Target, an SGNH hydrolase-type esterase domain-containing protein from Burkholderiales: MPMLALARILLAPLLLWQGRQVRRQVPKLPEASGARLGLIGSDHAGHAVPRLRLLIVGDSSGAGVGAATQDEALAGQLARTLARRLQAPVAWQLVAQTGWTTPEATAALRALAAQGRLPPADVMVTALGVNDTIAGTSPARWMRQMSALEACARDLAGVQLSVVSAVPPMARFPALPQPLRRVLGASSQRLDRALQRWAADSGARLHVEMPVAVRRESPQALMAADGFHPGPALYRVWAEALATQIVADWPSSPVLPGAQPPLAGAAGGAGTATGSGLGRPSRSIAT

Starting design, an 83-residue minibinder: MSEEERLKEIFEKYGSEEAWELFKDFLMLYEDVEDPEEKAILRFEIYRDFAELGYDVEAFINSGYKGELSEEERELLRKYLGD

In silico complex, binder last:
């Protein structure tokens, strides 16, 4: 084992402890207020039937820490931007909580489904990875956990496209002291490279990075006062980047929105994915 | 038969599907990485990940959990796990 690799492994428990201390010491900003489920753009096209059903899954950034309301946070800005660009209604649901790792988000989806509170969705957007980085999750393990989340969203809600936000570059987080910032920066980059590769392995996945212009801004200009979470301007740019990729890829999605769920599971639906929970083989969709 | 297909058969016969799925993702990352230090980190991490499943990599390479591996099968596993 190379000496640098061994040193990183021996330091991991200390660095996990430091990460927990930073979480305790960073000012606790609230999650954004407002609804976490809705229909935006119902005035478009004169119909309330959504053109797109959006499921947003995330941690504190997904929950809008750093913005006052969901309207200014990722979910509200993304749903509104999509409704505007599609000229059609967009249904959306946000499943997010401060501190969640990927398995915790997956467990939350299962719990909602068991309660009958997980409506059908076409596209899942994820904003995860920071807490998985802090937890020391290996790239291979995280790819398995992301696959489990994807399978869960597909089987329980009918999701056909997973749009995964890049893991943020933790090396740029003002709230992190050195040497922790360098270590978490390297770790988050390793997870993001794995996520990007995982997404490239399937036509049902997109990995979305921030635009180059965002990378030129000072972190203080884009981050919330805690130096850890996005401010509203960053949420807006993030939502625009996601919307651009979703609109570009949406005509090639295997499921189109309608007034009722597709009848694929009941009527042997032509050209549509099987309904959630019907045991659709994921391998057969690859081209 | 490809190396990946042979490795899958080894895990199906002598390991578990859960261990295979984790190994498959490791293999994909391992084949893409050129830096020897990063390859070593990936190997250490897969050992740790298997241990979390209750799976001892060294015991698997030497004897298998469900039977004995052939020398050819051991050599194939050692290519990725047991330098």
């Amino acid at each position: 084992m190379p000496m640098l690799a061994l040193a990183r492994i021996l330091l991991a428990p200390l660095l996990l402890w430091q990460g927990r201390q930073v979480r305790r010491q960073v000012p606790k900003l609230p999650e954004a207020s407002g609804a976490r489920l809705g229909l935006i753009g119902s005035d478009h096209a004169g119909h309330a039937v959504p053109r797109l059903r959006l499921l947003i899954v995330g941690d504190s950034s997904g929950a809008g820490v750093g913005a006052a309301t969901q309207d200014e946070a990722l979910a509200g800005q993304l749903a509104r931007t999509l409704a505007r660009r599609l000229q059609a209604p967009v249904a959306w649901q946000l499943v997010a909580q401060t501190g969640w790792t990927t398995p915790e988000a997956t467990a939350a989806l299962r719990a909602l489904a068991a309660q009958g509170r997980l409506p059908p969705a076409d596209v899942m957007v994820t904003a995860l990875g920071v807490n998985d980085t802090i937890a020391g999750t290996s790239p291979a393990r995280w790819m398995r956990q992301m696959s489990a989340l994807e399978a869960c969203a597909r089987d329980l809600a009918g999701v056909q496209l997973s749009v995964v936000s890049a893991v943020p570059p933790m090396a740029r987080f003002p709230a992190l002291p050195q040497p922790l910032r360098r270590v978490l920066g390297a770790s988050s980059q390793r997870l993001d490279r794995a996520l990007q590769r995982w997404a490239a392995d399937s036509g049902a996945r997109l990995h979305v990075e921030m635009p180059v212009a965002v990378r030129r801004e000072s972190p203080q200009a884009l981050m919330a006062a805690d130096g850890f979470h996005p401010g509203p301007a960053l949420y807006r740019v993030w939502a625009e980047a996601l919307a651009t990729q979703i609109v570009a890829d949406w005509p090639s999605s295997p499921v189109l929105p309608g007034a009722q769920p597709p009848l694929a599971g009941a009527a042997g639906g032509a050209g549509t994915a099987t309904g959630s929970g019907l045991g659709r083989p994921s391998r057969s969709i690859a081209t | 038969m490809s190396e990946e297909e042979r490795l899958k058969e080894i895990f199906e016969k002598y390991g578990s599907e859960e261990a295979w799925e984790l190994f498959k993702d490791f293999l994909m990352l391992y084949e893409d990485v050129e830096d020897p230090e990063e390859k070593a980190i990936l190997r250490f991490e897969i050992y740790r990940d298997f241990a979390e499943l209750g799976y001892d990599v060294e015991a698997f390479i030497n004897s298998g959990y469900k039977g004995e591996l052939s020398e050819e099968e051991r050599e194939l596993l050692r290519k990725y796990l047991g330098d």

The site considered here comprised the target's N-terminal Pro2 to Ala5, a loop and helix from Gly136 to Arg144, and a helical stretch from Arg190 to Asp201. It mixed nonpolar side chains with several arginines. All structures and binding effects were computed, and none was tested by experiment.

Each mutant was made by swapping binder residues in the incumbent, the best design so far. The first incumbent was the starting design, which could not be placed reliably on the target.

The first mutant was Asp25Ile + Ile41Trp, in helices 2 and 3, where the old residues had no assignable partners. In terms of predicted binding, it was a step backward from the incumbent. Its placement was also uncertain, so no contact explained the loss.

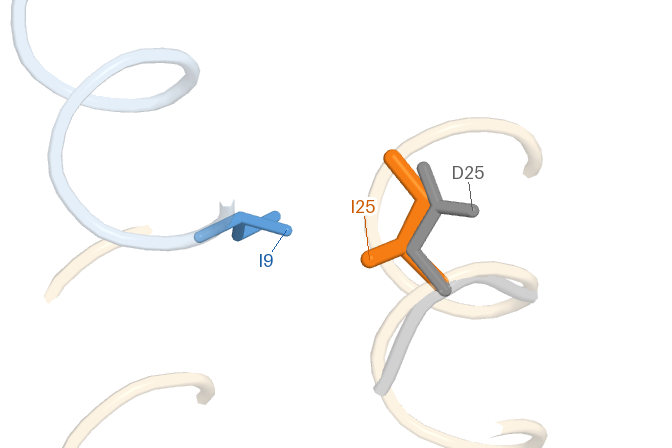
Asp25Ile near target Ile9, with the old binder laid onto the new pose, the old side chain gray, the new one orange and target residues blue. Throughout, dashed lines are the polar contacts of just the one model drawn; the discussion ignores those that don't recur across predictions.

Glu21Leu + Glu38Gln removed an acid from each of the same helices, again with the original contacts unknown. Against the incumbent, its modelled binding was judged worse. No dependable pose emerged, though shedding negative charge may have been costly against an arginine-rich surface.

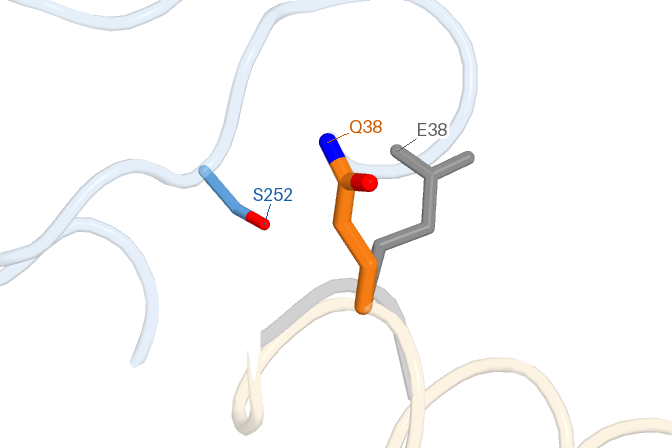
Glu38Gln near target Ser252, with the old binder laid onto the new pose.

Phe44Glu + Glu45His changed neighbors in helix 3, neither with an established partner. Owing to these swaps, the complex was predicted to weaken. The binder remained unplaced, and the effects of the two swaps could not be separated.

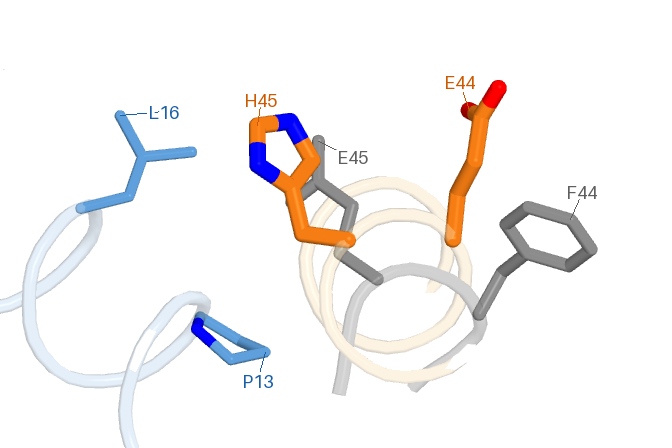
Phe44Glu + Glu45His near target Pro13 and Leu16, with the old binder superimposed.

Glu21Tyr + Arg48Lys put an aromatic ring in helix 2 and a different cation in helix 3, at positions with undefined contacts. After the swaps, the computed affinity was lower. The geometry was too uncertain to supply a reason.

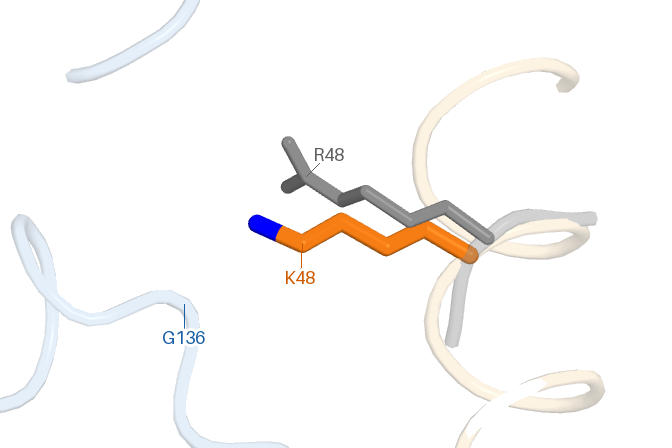
Arg48Lys near target Gly136, with the old binder superimposed.

Logged Glu52Gln, at a helix 3 acid with no known partner. Expected affinity for the target: worsened. There was still no trustworthy pose, but since glutamine is about the size of glutamate, the lost charge was a plausible cause.

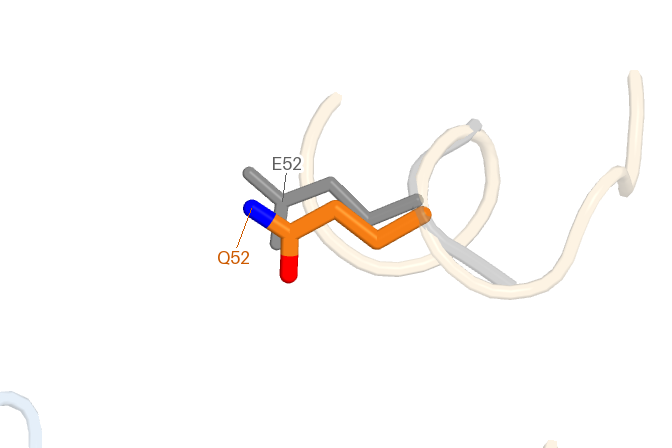
Glu52Gln with the old binder superimposed and no target residue close enough to draw.

Gly15Leu + Asp25Asn + Glu75Lys altered helices 1, 2 and 5, where the old contacts were likewise unresolved. Together the swaps strongly favored predicted binding, and this mutant became the incumbent. The binder now had a well-defined pose, in which Asn25 hydrogen-bonded to the backbone of target Ala140 and rested against target Ala140 and Met143. Leu15 and Lys75 made no lasting contact.

A neutral amide probably suited this nonpolar spot because it costs less to bury than a carboxylate and can donate a hydrogen bond. Replacing glycine might also have steadied helix 1, however, and no mutant isolated any of the three swaps.

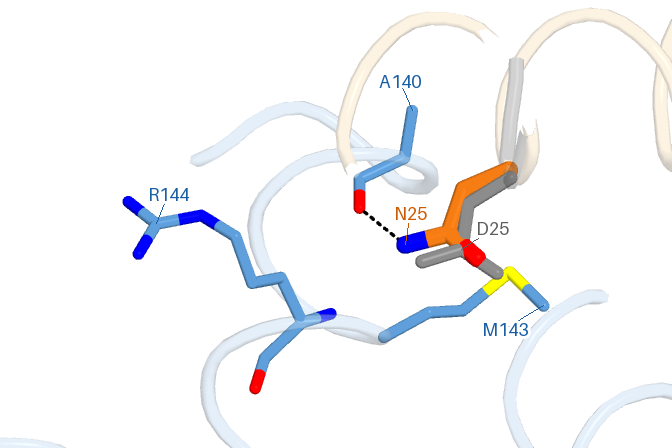
Asp25Asn beside target Ala140, Met143 and Arg144.

Next came Leu29Val + Glu37His + Glu45Trp. Leu29, in helix 2, had lain against target Pro139, Ala140, Met143 and Ala194. In helix 3, Glu37 had grazed target Pro2 and Leu4, while Glu45 had touched target Ser138 and formed a salt bridge with target Arg190. For predicted binding this was a large step backward, and the pose became unreliable. Valine may have been too short for the nonpolar patch, and tryptophan could not have kept the salt bridge.

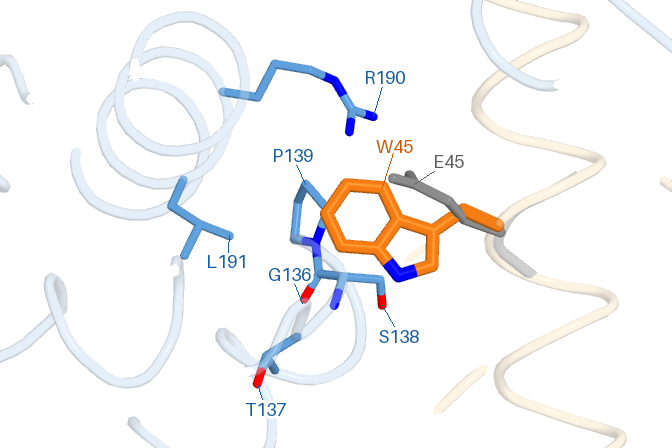
Glu45Trp laid onto the earlier pose, near target Ser138, Pro139 and Arg190.

Asn25Ser + Leu42Gln replaced the amide bonded to target Ala140 and a helix 3 leucine that only brushed target Arg190. Its modelled binding was judged far worse than the incumbent's. No new contacts could be assigned. Serine perhaps lacked the reach of asparagine, although the swap at 42 could also have disturbed the binder.

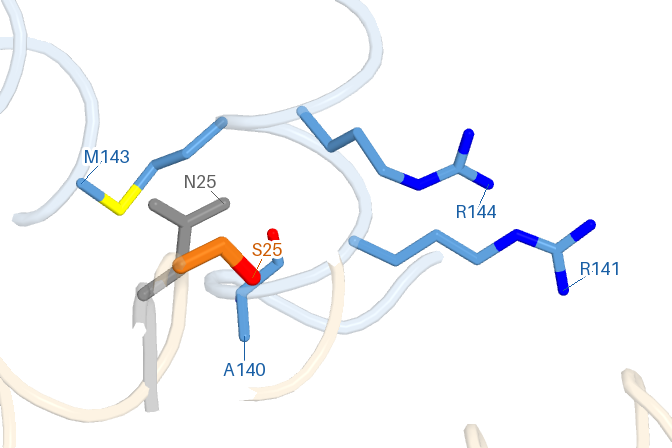
Asn25Ser laid onto the earlier pose, near target Ala140, Arg141, Met143 and Arg144.

In Leu22Trp + Arg48Ala, the helix 2 leucine had leaned on target Arg141 and Arg144, and the arginine had hydrogen-bonded to the backbone of target Gly136. Owing to the pair, the computed complex weakened greatly. With the placement now in doubt, crowding by tryptophan and loss of the backbone bond both remained possible explanations.

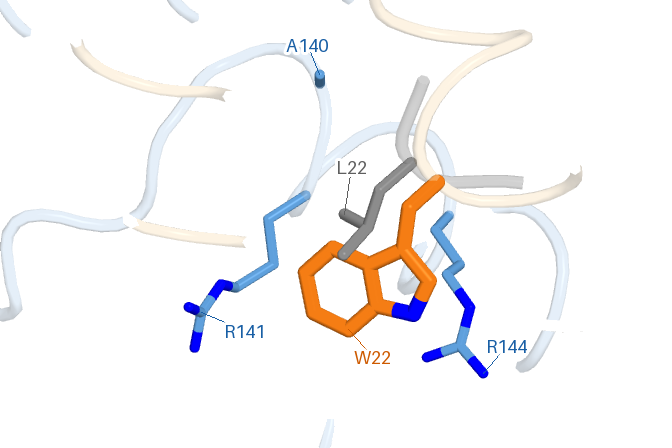
Leu22Trp beside target Ala140, Arg141 and Arg144.

Logged Glu31Lys + Arg48Glu + Tyr65Met. Glu31 in helix 2 and Tyr65 in a loop had no regular target partners, whereas Arg48 had its bond to target Gly136. Predicted affinity: worsened. The binder adopted a different pose, with Glu48 touching target Ala186 and pairing with target Arg190, while Lys31 and Met65 stayed unengaged. The charge reversal may have drawn the binder into a poorer arrangement despite the new salt bridge.

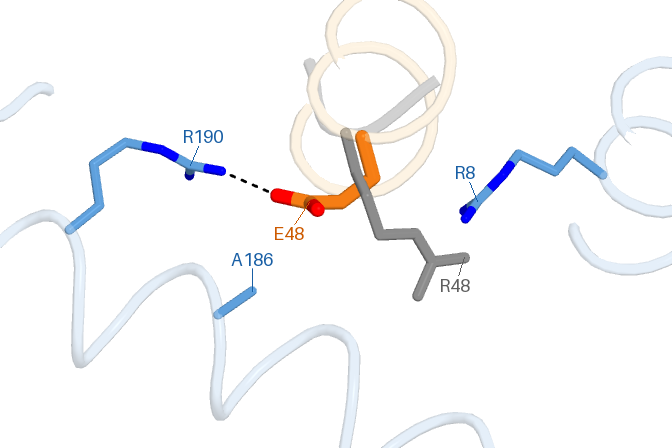
Arg48Glu near target Arg8, Ala186 and Arg190, with the old binder laid onto the new pose.

Leu7Phe + Glu31Lys changed residues in helices 1 and 2 that made no consistent contact with the target. The pair favored predicted binding and was carried forward. Neither new side chain engaged the target, and binder Phe44 lost its contact with target Ala5, so the interface did not explain the gain. An effect on the binder's own packing or charge balance was conceivable.

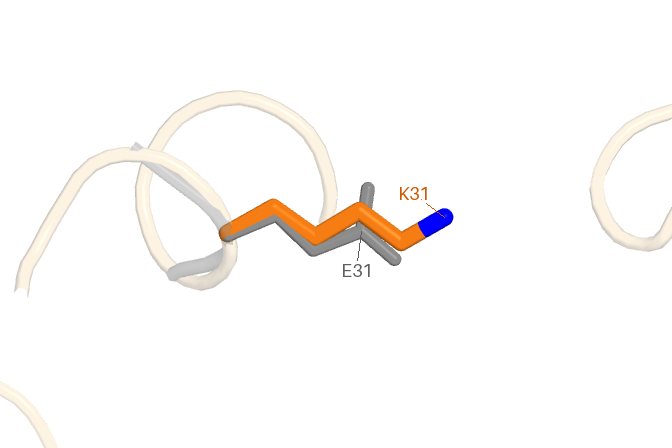
Glu31Lys, with no target residue close enough to draw.

Glu34Asp shortened an acid in the loop between helices 2 and 3, which had no steady hold on the target. In terms of computed binding it was an improvement, and the mutant became the incumbent. Asp34 had no steady partner either. The benefit was presumably indirect, perhaps because aspartate often fits turns well.

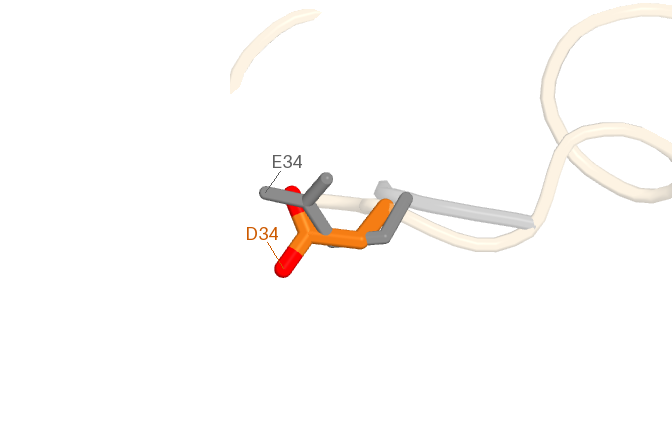
Glu34Asp, with no target residue within drawing range.

Leu22Ile + Asp32Glu + Glu37Lys followed. In this incumbent, Leu22 touched target Ala140 and Arg141, Asp32 in helix 2 paired with target Arg197, and Glu37 hydrogen-bonded to the backbone of target Met3. Predicted binding was judged about equivalent, and the incumbent stayed.

Ile22 additionally reached target Arg144 and Glu32 kept the salt bridge, but Lys37 merely skimmed target Pro2. Binder Met28 and Asp49 gained contacts with target Met143 and Arg141, respectively. The added packing may have offset the lost hydrogen bond, or that bond may have mattered little.

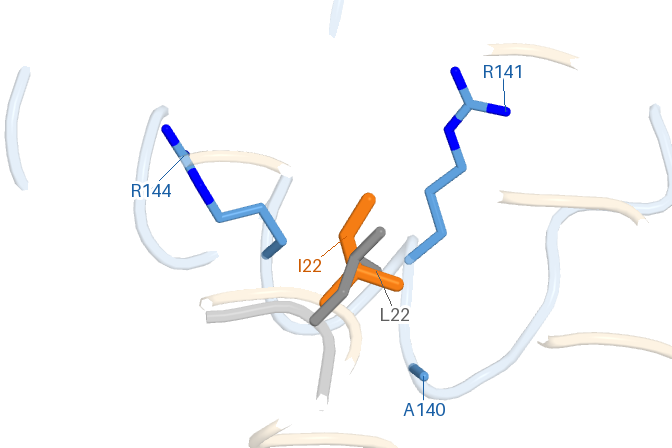
Leu22Ile beside target Ala140, Arg141 and Arg144.

Asn25Glu + Glu45Arg changed the amide lying on target Ala140 and Met143 and the acid paired with target Arg190. After the swaps, the expected affinity was far lower, and no convincing pose remained. Returning a charge to position 25 and setting arginine against arginine were both likely liabilities.

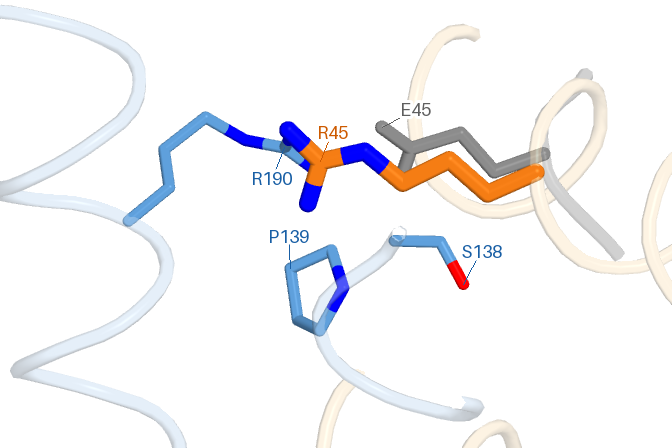
Glu45Arg laid onto the earlier pose, near target Ser138, Pro139 and Arg190.

Logged Leu29Phe + Glu45Asp. Leu29 had nestled among target Pro139, Ala140, Met143, Ala194 and Arg197, and Glu45 had met target Ser138 and Arg190. Modelled affinity: worsened. Phe29 no longer touched target Ala140, and Asp45 kept target Ser138 but lost the salt bridge. Packing also lapsed between binder Asn25 and target Met143, and between binder Glu38 and target Arg190. Aspartate was probably too short, and the ring may have pushed the surfaces apart.

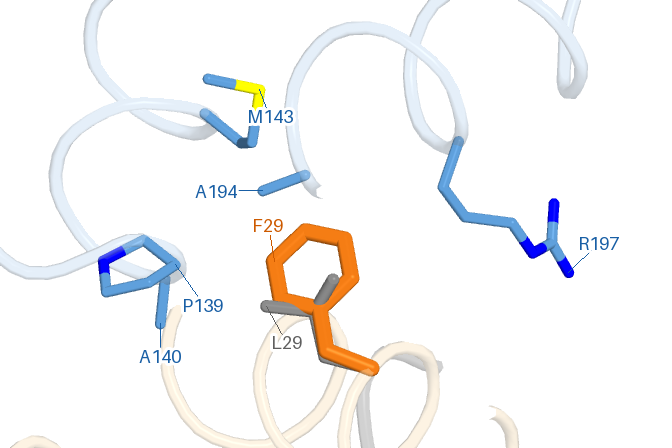
Leu29Phe among target Pro139, Ala140, Met143, Ala194 and Arg197.

Asp32Tyr + Glu37Met + Glu45Ser replaced acids that had engaged target Arg197, Met3 and Arg190, respectively. These swaps within the binding region heavily disfavored predicted binding. The binder could no longer be positioned with confidence, plausibly because the neutral replacements could not pair with the target's arginines.

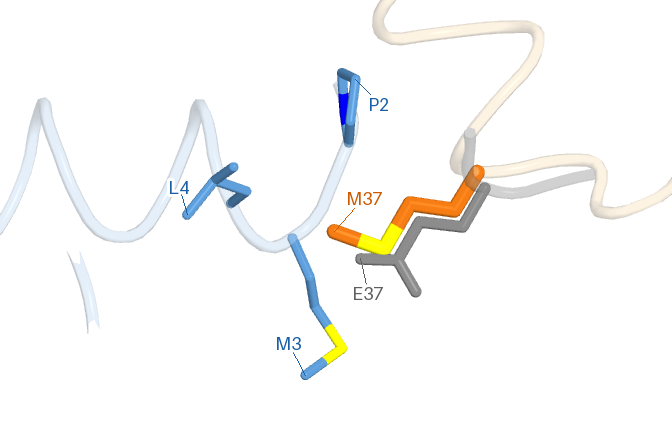
Glu37Met laid onto the earlier pose, near target Pro2, Met3 and Leu4.

Phe7Leu + Asn25Phe + Lys66Ala restored the original residue in helix 1, replaced the amide bonded to target Ala140 and trimmed a loop lysine. Of the old residues, only Asn25 had consistently touched the target. In terms of predicted binding, the mutant fell far behind the incumbent, and its pose was unresolved. A phenyl ring could not have made the hydrogen bond and may have been too bulky, though the other swaps could have contributed.

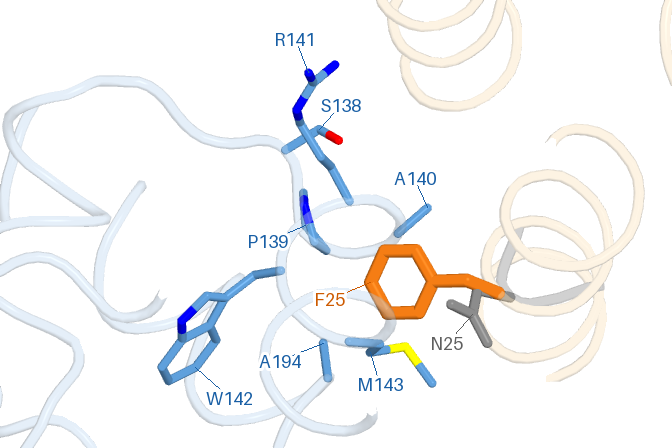
Asn25Phe laid onto the earlier pose, near target Pro139, Ala140, Met143 and Ala194.

The best design overall carried Leu7Phe + Gly15Leu + Asp25Asn + Glu31Lys + Glu34Asp + Glu75Lys. It had a confidently modelled interface and was predicted to bind far better than the start.

Final sequence: MSEEERFKEIFEKYLSEEAWELFKNFLMLYKDVDDPEEKAILRFEIYRDFAELGYDVEAFINSGYKGELSEEERKLLRKYLGD

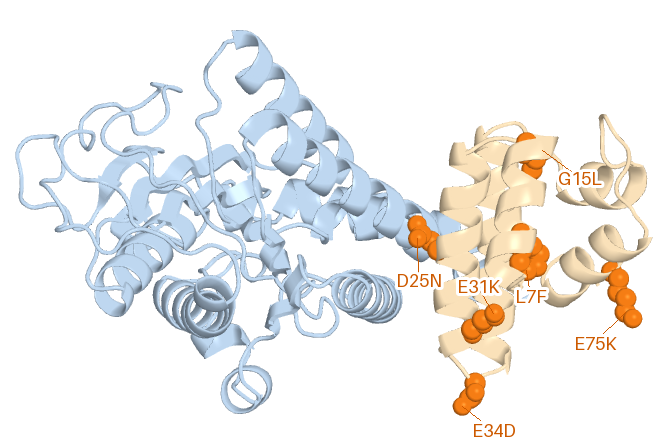
The whole final complex, with the target pale blue, the binder pale orange and the side chains that differ from the start as orange spheres.

For this target, the predictions favored a binder presenting helices 2 and 3, with an uncharged center surrounded by acids. At the center, binder Asn25 offered a compact amide to the backbone of target Ala140, and Leu29 covered the nonpolar patch around target Pro139 and Met143. Binder Leu22 and Met28 flanked them, while nonpolar Ala40, Ile41 and Phe44 met the target's N-terminus in the final model.

Around this center, binder Glu18 and Glu21 paired with target Arg144, Asp32 with target Arg197, Glu38 and Glu45 with target Arg190, and Glu52 with target Arg141. Position 45 appeared to need glutamate's length, whereas 32 seemed to accept either acid and 22 either leucine or isoleucine. Binder Glu37, Arg48 and Asp49 added hydrogen bonds to target Met3, Gly136 and Ser138, respectively. Away from the interface, the predictions also favored Asp34 and the pairing of Phe7 with Lys31.

They disfavored mutants that removed or reversed the acids facing arginines, put an acid, serine or a large hydrophobe at 25, resized Leu29, placed tryptophan at 22 or replaced Arg48. Most of those swaps came in combination, so their individual costs remained inferences.